Q: The target is a DUF6894 family protein from Acetobacteraceae.

Target sequence: MPRFFFDIDDGETQSTDEEGTELLDGEAASREATSVLPEIARNRRLGGNRRDLTCDVRNGGGQVIFTTSLSQVGRWLKQPLQEVS

Starting nanobody: QVQLQESGGGLVQAGGSLRLSCAASGSTSRINVMGWYRQAPGKEREFVAGITRRGRTNYADSVKGRFTISRDNAKNTVYLQMNSLKPEDTAVYYCAVVLIGLGLRGLPNEDLWDYWGQGTQVTVSS

Computed backbone of the complex, before any changes:
Amino acid sequence: MPRFFFDIDDGETQSTDEEGTELLDGEAASREATSVLPEIARNRRLGGNRRDLTCDVRNGGGQVIFTTSLSQVGRWLKQPLQEVS
Amino acid sequence: QVQLQESGGGLVQAGGSLRLSCAASGSTSRINVMGWYRQAPGKEREFVAGITRRGRTNYADSVKGRFTISRDNAKNTVYLQMNSLKPEDTAVYYCAVVLIGLGLRGLPNEDLWDYWGQGTQVTVSS
């Protein structure tokens, strides 16, 4: 089976996949990237009101063939914790 | 969702040996790297060893030659054989895993590890 590499960028740190995973084809790799990204998002605490995670799928030739991302944006409609002594 | 359970910690005299085990359960199919960190009292947590699904390993310089990491992929279990133990090896040892998307060069960056165990105490007496 061909091997695919999953690079993660969480907005603070970029991880380069050196191991790779054998999968049936590029569509299988795209599904794996799409399904794993939410799990990574749940496991990593990122600062601020914006979270952007990106997963790029590379094939054995080093070409990026698929990219997927998650973005979460929060904003205060009232200022939090404005009580001061 | 991955749960990690460490075992094998305890008290041992300097020069002795211990073998730590960590079993992963839950959604384990995406686990790429399994490994160990340790934290001594008053110190920062430090990387000890990691092993990929294909068996590639990385060790901290302080343990190289004395510790051996191995894994059983069928059991989703990682082992740390610790030989020639020194009092400086006294710490809480944490099992951890990395999902798809991280290679061995990132292992010292603890922020990139996805799941952590509760830790097991290793105490090496003089």

A: All structures and binding outcomes discussed here are computed, not measured.

Q: What does the nanobody mutation I31L do?

A: I31, in CDR1, has no lasting contact with the target. Predicted binding is essentially unchanged, so the starting nanobody remains the parent sequence. Leucine finds no steady partner either, and neighboring R30 stops resting against target S35.

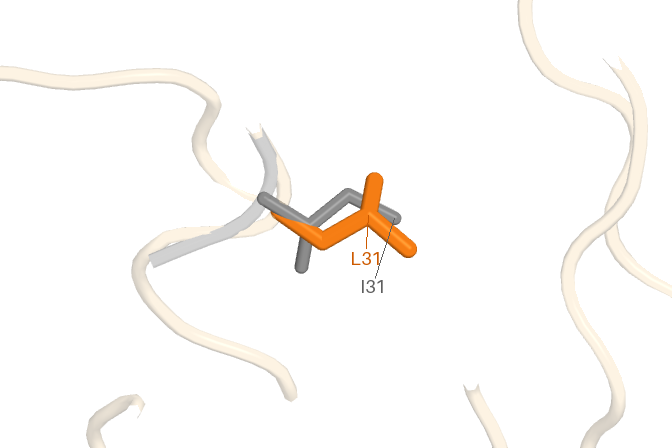
The I31L site, with the old side chain gray and the new one orange; target residues, blue in close-ups, are too distant to appear here. These views use one predicted model apiece and draw its polar contacts as dashes; only those that persist from model to model count as bonds in the text.

Q: What if I31L comes with G101N and D114Q?

A: In CDR3, G101 grazes target F6, I8 and S15 through D17, while D114 lies against target N43 and forms a salt bridge with R44. The calculation disfavors this design. It yields no reliable binding geometry, so contacts cannot show which mutation is responsible.

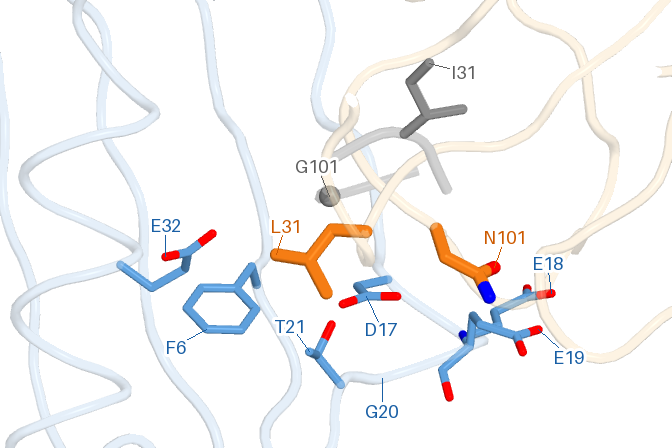
G101N and I31L laid onto the parent's pose, with target F6, D17 through T21, and E32.

Q: How about R54K, R56S, R105N and N109S?

A: The three arginines form salt bridges with the target: CDR2's R54 with E19, R56 with E18 and E19, and CDR3's R105 with E18. N109 just brushes target T13. These mutations are predicted to weaken binding, and the nanobody cannot be placed with confidence. Removing positive charge opposite an acidic loop is a plausible cause.

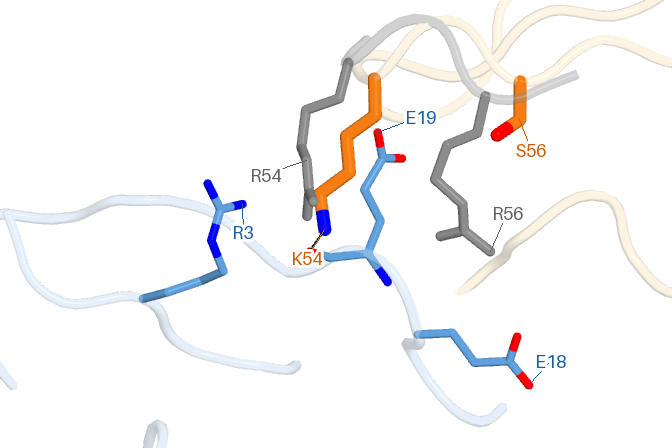
R54K and R56S beside target R3, E18 and E19.

Q: What happens with I31L, I100A, G101N and G106L?

A: I100 sits against target F6, G101 skims the surface around target D17, and neither I31 nor G106 has a steady partner. This design is far more likely to bind, by the model, and becomes the parent sequence.

N101 now hydrogen bonds to target D17, and L106 leans on target S15. A100 lightly touches target I8 and I40, while L31 stays unengaged. Nanobody L112 gains contact with target R44, though R54 loses its salt bridge to target E19 and G103 its backbone hydrogen bond to target T16. Replacing glycines may both stiffen CDR3 and add contact surface, but no single mutation can take the credit.

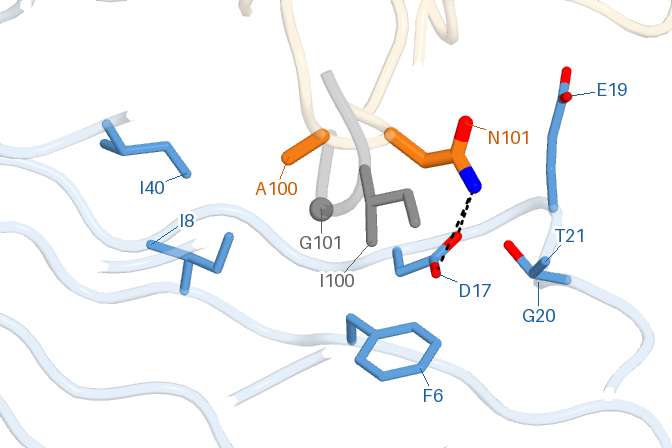
G101N and I100A among target residues including F6, I8, D17 and I40.

Q: From that parent, what about R53V, R56Y, N101H and Y115N?

A: R53 grazes target E19, R56 pairs with target E18 and E19, and N101 bonds to target D17. Y115, in CDR3, hydrogen bonds to E39 and touches N43 on the target helix. The set is predicted to destabilize the complex greatly. No dependable pose emerges, perhaps because polar contacts with both loop and helix are disturbed at once.

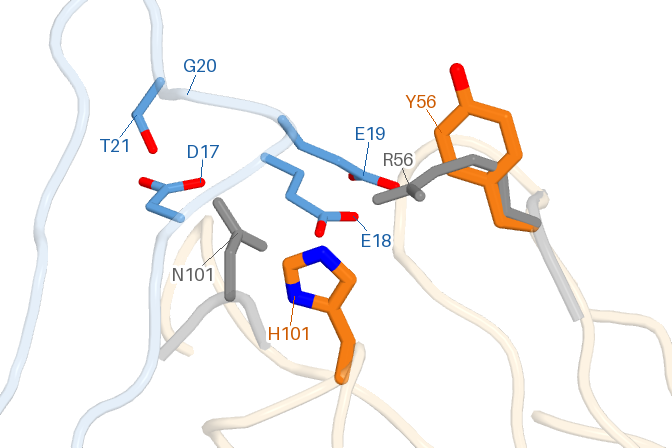
N101H and R56Y superimposed on the parent's pose, with target D17 through T21.

Q: And L99F, N101R and L106I, all in CDR3?

A: L99 rests on target E39 and I40, N101 on target D17, and L106 on target S15. The calculation strongly disfavors this combination.

The nanobody shifts, with R101 forming a salt bridge to target D10 but also approaching the like charge of target R44. F99 meets target V36 and E39 and makes a backbone hydrogen bond to R44. I106 has no steady contact, and R30 loses its salt bridge to target E39. A long arginine may fit poorly where the short asparagine sits.

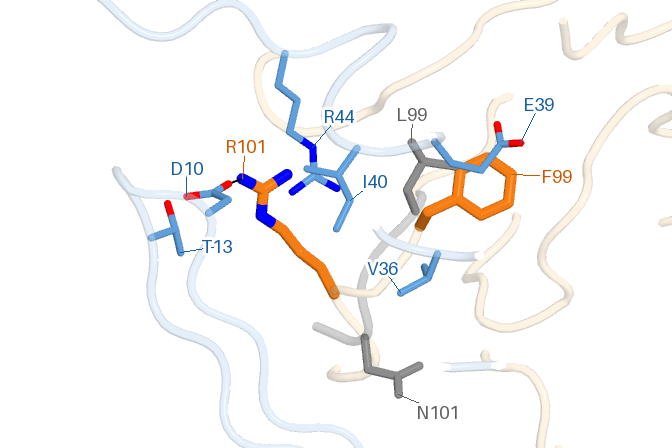
N101R and L99F, with the parent laid onto the new pose, near target D10, T13, V36, E39, I40 and R44.

Q: What do R30L, T52L and L112R do?

A: CDR1's R30 forms salt bridges with target E32 and E39 and also contacts S35 and V36. CDR2's T52 hydrogen bonds to target E19, and CDR3's L112 lies against target T13 and R44. The mutations are predicted to diminish binding sharply.

In an altered pose, L30 makes only a backbone hydrogen bond to target E32, L52 touches target E19 without bonding, and R112 scarcely reaches target T13. Leucine side chains cannot hydrogen bond to carboxylates, which may explain part of the loss.

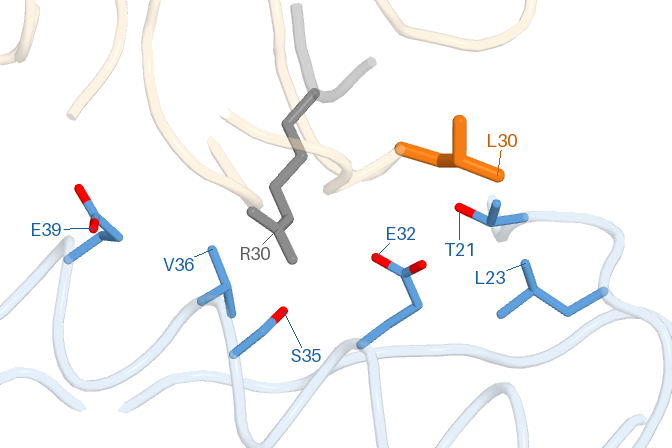
R30L with target residues including E32, S35, V36 and E39.

Q: How does a design with N101K, L106H and L112Y fare?

A: These CDR3 positions contact target D17, S15, and T13 with R44, respectively. By the model, it is much less likely to bind. Its placement is uncertain, but the result suggests that adding positive charge near an acidic loop is not enough when side-chain shapes also change.

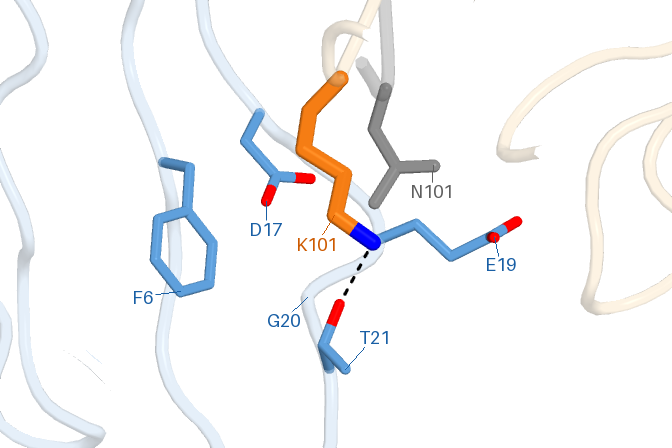
N101K near target F6, D17, E19, G20 and T21.

Q: What about D114Q alone?

A: D114 touches target N43 and pairs with target R44. This mutation is predicted to weaken binding severely, leaving no trustworthy pose. Neutral glutamine cannot form the salt bridge, which may matter in this particular parent sequence.

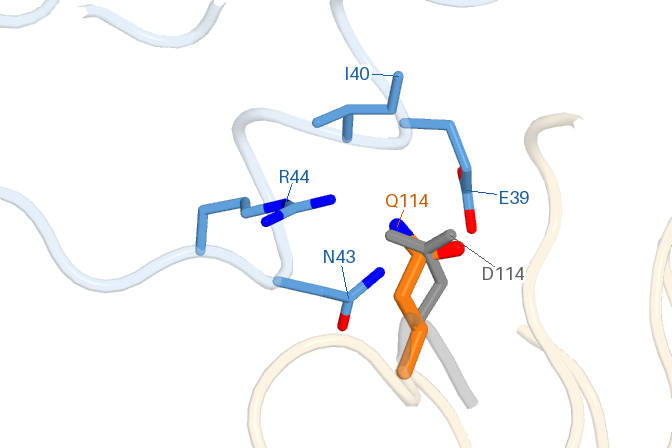
D114Q beside target E39, I40, N43 and R44.

Q: Suppose CDR3 takes L99V, L112R, W113Y and Y115W?

A: L99 contacts target E39 and I40, and L112 target T13 and R44. W113 brushes target N43, and Y115 hydrogen bonds to target E39. The design is heavily disfavored by the calculation.

The nanobody repositions, and V99 makes a backbone hydrogen bond to target R44, while R112 comes close to that same positive residue. Y113 has no stable partner, and W115 rests on target N43 without the E39 bond. Charge repulsion and loss of the hydroxyl at 115 could both contribute.

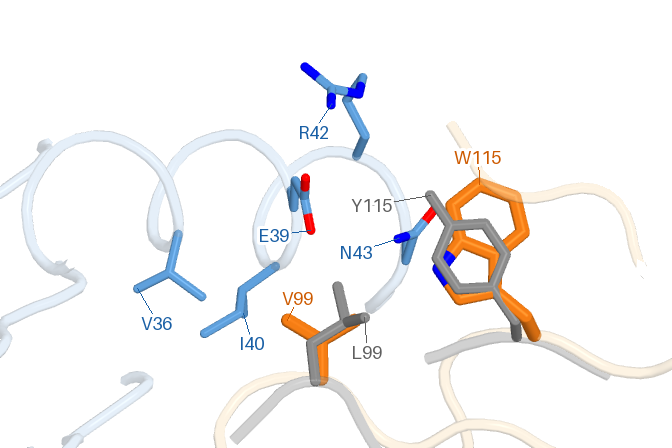
L99V and Y115W with target V36, E39, I40, R42 and N43.

Q: What follows from R30L, L99Y, L104Y and L106E?

A: R30 and L99 both engage the target helix around E39, L106 touches target S15, and L104 has no persistent contact. Together the mutations are predicted to destabilize the complex substantially, and no clear arrangement emerges. Removing an arginine and adding a glutamate may suit this acidic surface poorly.

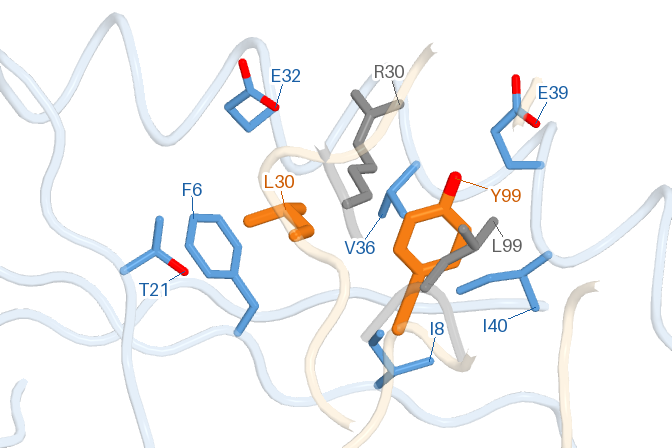
R30L and L99Y near target residues including E32, V36, E39 and I40.

Q: And R54S, L99A, N101G and R105H?

A: R54 makes backbone-mediated hydrogen bonds with target E19, close to the like-charged target R3. L99 lies on the target helix, N101 bonds to target D17, and R105 has no steady partner in this parent. The model makes this design far less likely to bind.

S54 still hydrogen bonds to target E19, and H105 stays free. A99 only grazes target V36 and E39, and G101 loses the D17 bond. The smaller side chains probably leave the interface underfilled.

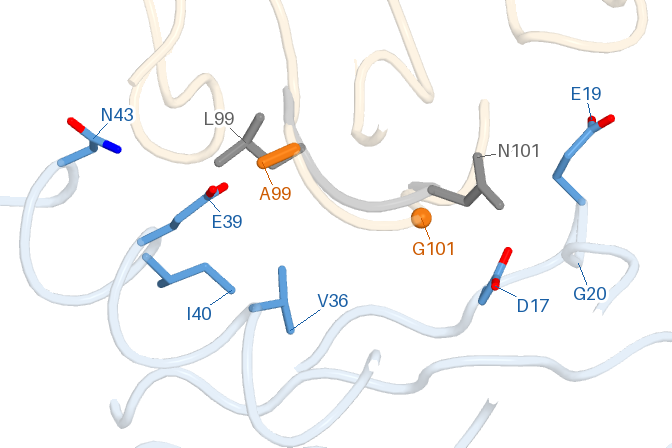
N101G and L99A with target residues including D17, V36, E39 and I40.

Q: What about T52S, R53Q, R54Y and Y115A?

A: The three CDR2 residues gather around target E19, while Y115 contacts target E39 and N43. The mutations are predicted to diminish binding greatly. The binding geometry is unresolved, though disrupting the E19 cluster while removing the ring at 115 could loosen separate anchors.

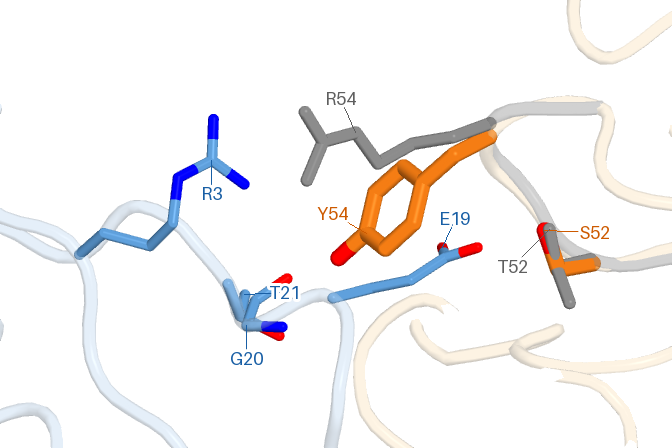
R54Y and T52S laid onto the parent's pose, beside target R3, E19, G20 and T21.

Q: What do T28I, R105H and D114Q do together?

A: Neither CDR1's T28 nor CDR3's R105 steadily touches the target, while D114 has its salt bridge to target R44. The combination is predicted to strengthen binding, and all three mutations enter the parent sequence.

Q114 lies against target I40 and N43, with a backbone hydrogen bond to N43. I28 and H105 remain unengaged, but CDR1's contacts change: S29 bonds to target E32, L31 meets target F6, and R30 leaves target E32, S35 and V36 for the backbone of E22. Since D114Q alone is strongly disfavored, its effect apparently depends on one or both companions. The contacts do not show how.

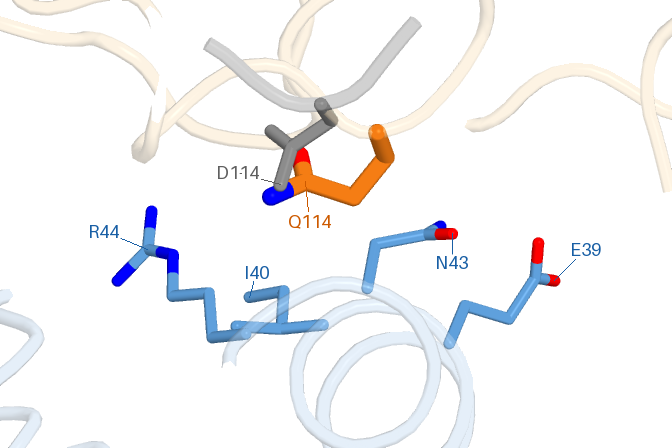
D114Q with target E39, I40, N43 and R44.

Q: What does V98A do?

A: V98, at the base of CDR3, makes no sustained target contact. The calculation favors this mutation, and it is carried forward. A98 does not engage the target either, while R56 loses its salt bridge to target E19 and L112 a backbone hydrogen bond to target R44. These contacts do not explain the gain, though a smaller side chain might let the loop settle differently.

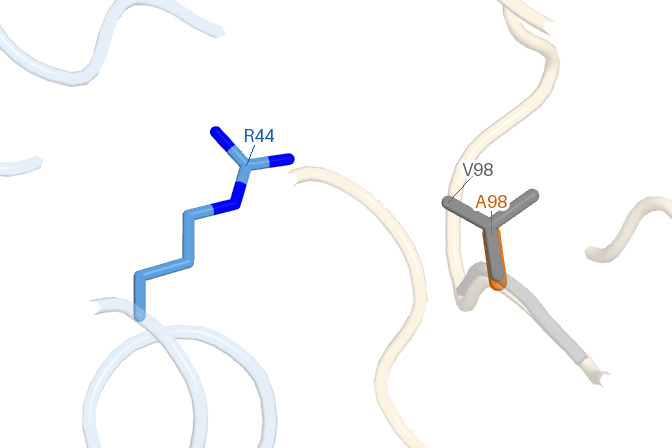
V98A with target R44.

Q: How about S29A, R54F and L99D?

A: S29 hydrogen bonds to target E32, R54 bonds with target E19, and L99 rests on target V36 and E39. This set is predicted to weaken binding drastically, and it gives no convincing pose. Aspartate at 99 would replace a nonpolar contact with a negative charge beside target E39, a likely penalty, although the other mutations may contribute.

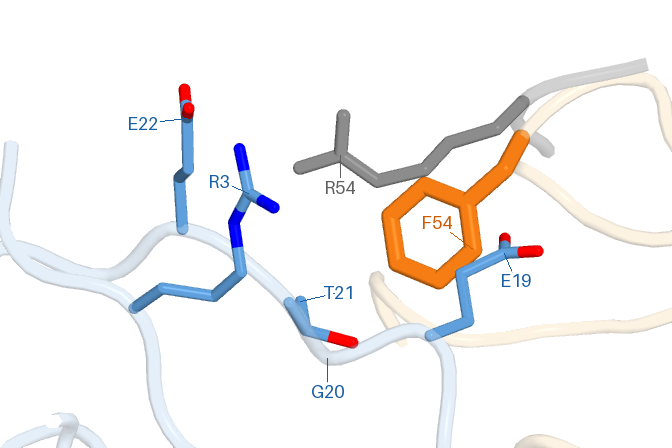
R54F superimposed on the parent's pose, near target R3 and E19 through E22.

Q: Which design comes out best overall?

A: The one carrying T28I, I31L, V98A, I100A, G101N, R105H, G106L and D114Q. By the model, it is far more likely to bind than the starting nanobody, and its interface is confidently predicted.

Its sequence: QVQLQESGGGLVQAGGSLRLSCAASGSISRLNVMGWYRQAPGKEREFVAGITRRGRTNYADSVKGRFTISRDNAKNTVYLQMNSLKPEDTAVYYCAVALANLGLHLLPNEDLWQYWGQGTQVTVSS

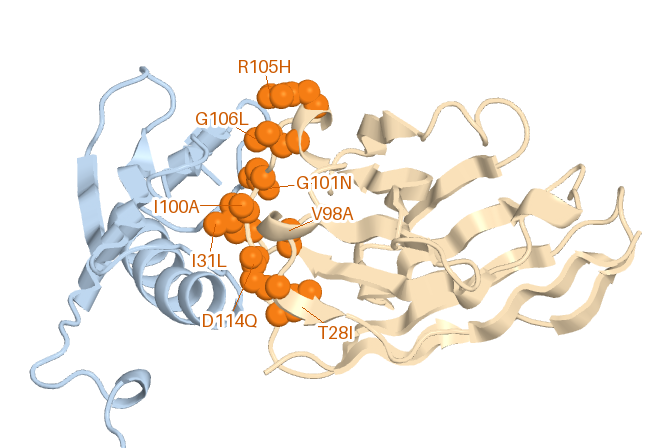
The whole final complex, with the target pale blue, the nanobody pale orange and side chains that differ from the start as orange spheres.

Q: What does this target want from a binder?

A: The predictions favor hydrogen bonds along the target's acidic loop: from nanobody T52 and the R53 and R54 backbones to E19, from a compact asparagine at 101 to D17 and T21, and from R30 to the E22 backbone.

They also favor leucines at nanobody positions 31, 99, 106 and 112, covering target F6, V36, E39, T13 and S15. Along the target helix, neutral polar groups fit well, with nanobody S29 bonding to E32, Y115 bonding to E39 and R42, and Q114 lying against I40 and N43. That glutamine is favored only alongside T28I and R105H.

The disfavored designs suggest avoiding positive charge near target R44, added negative charge facing its acidic residues, and replacement of nanobody L99, N101, Y115 or the CDR2 residues around target E19. Those warnings come from mutations made in groups, so each is an inference.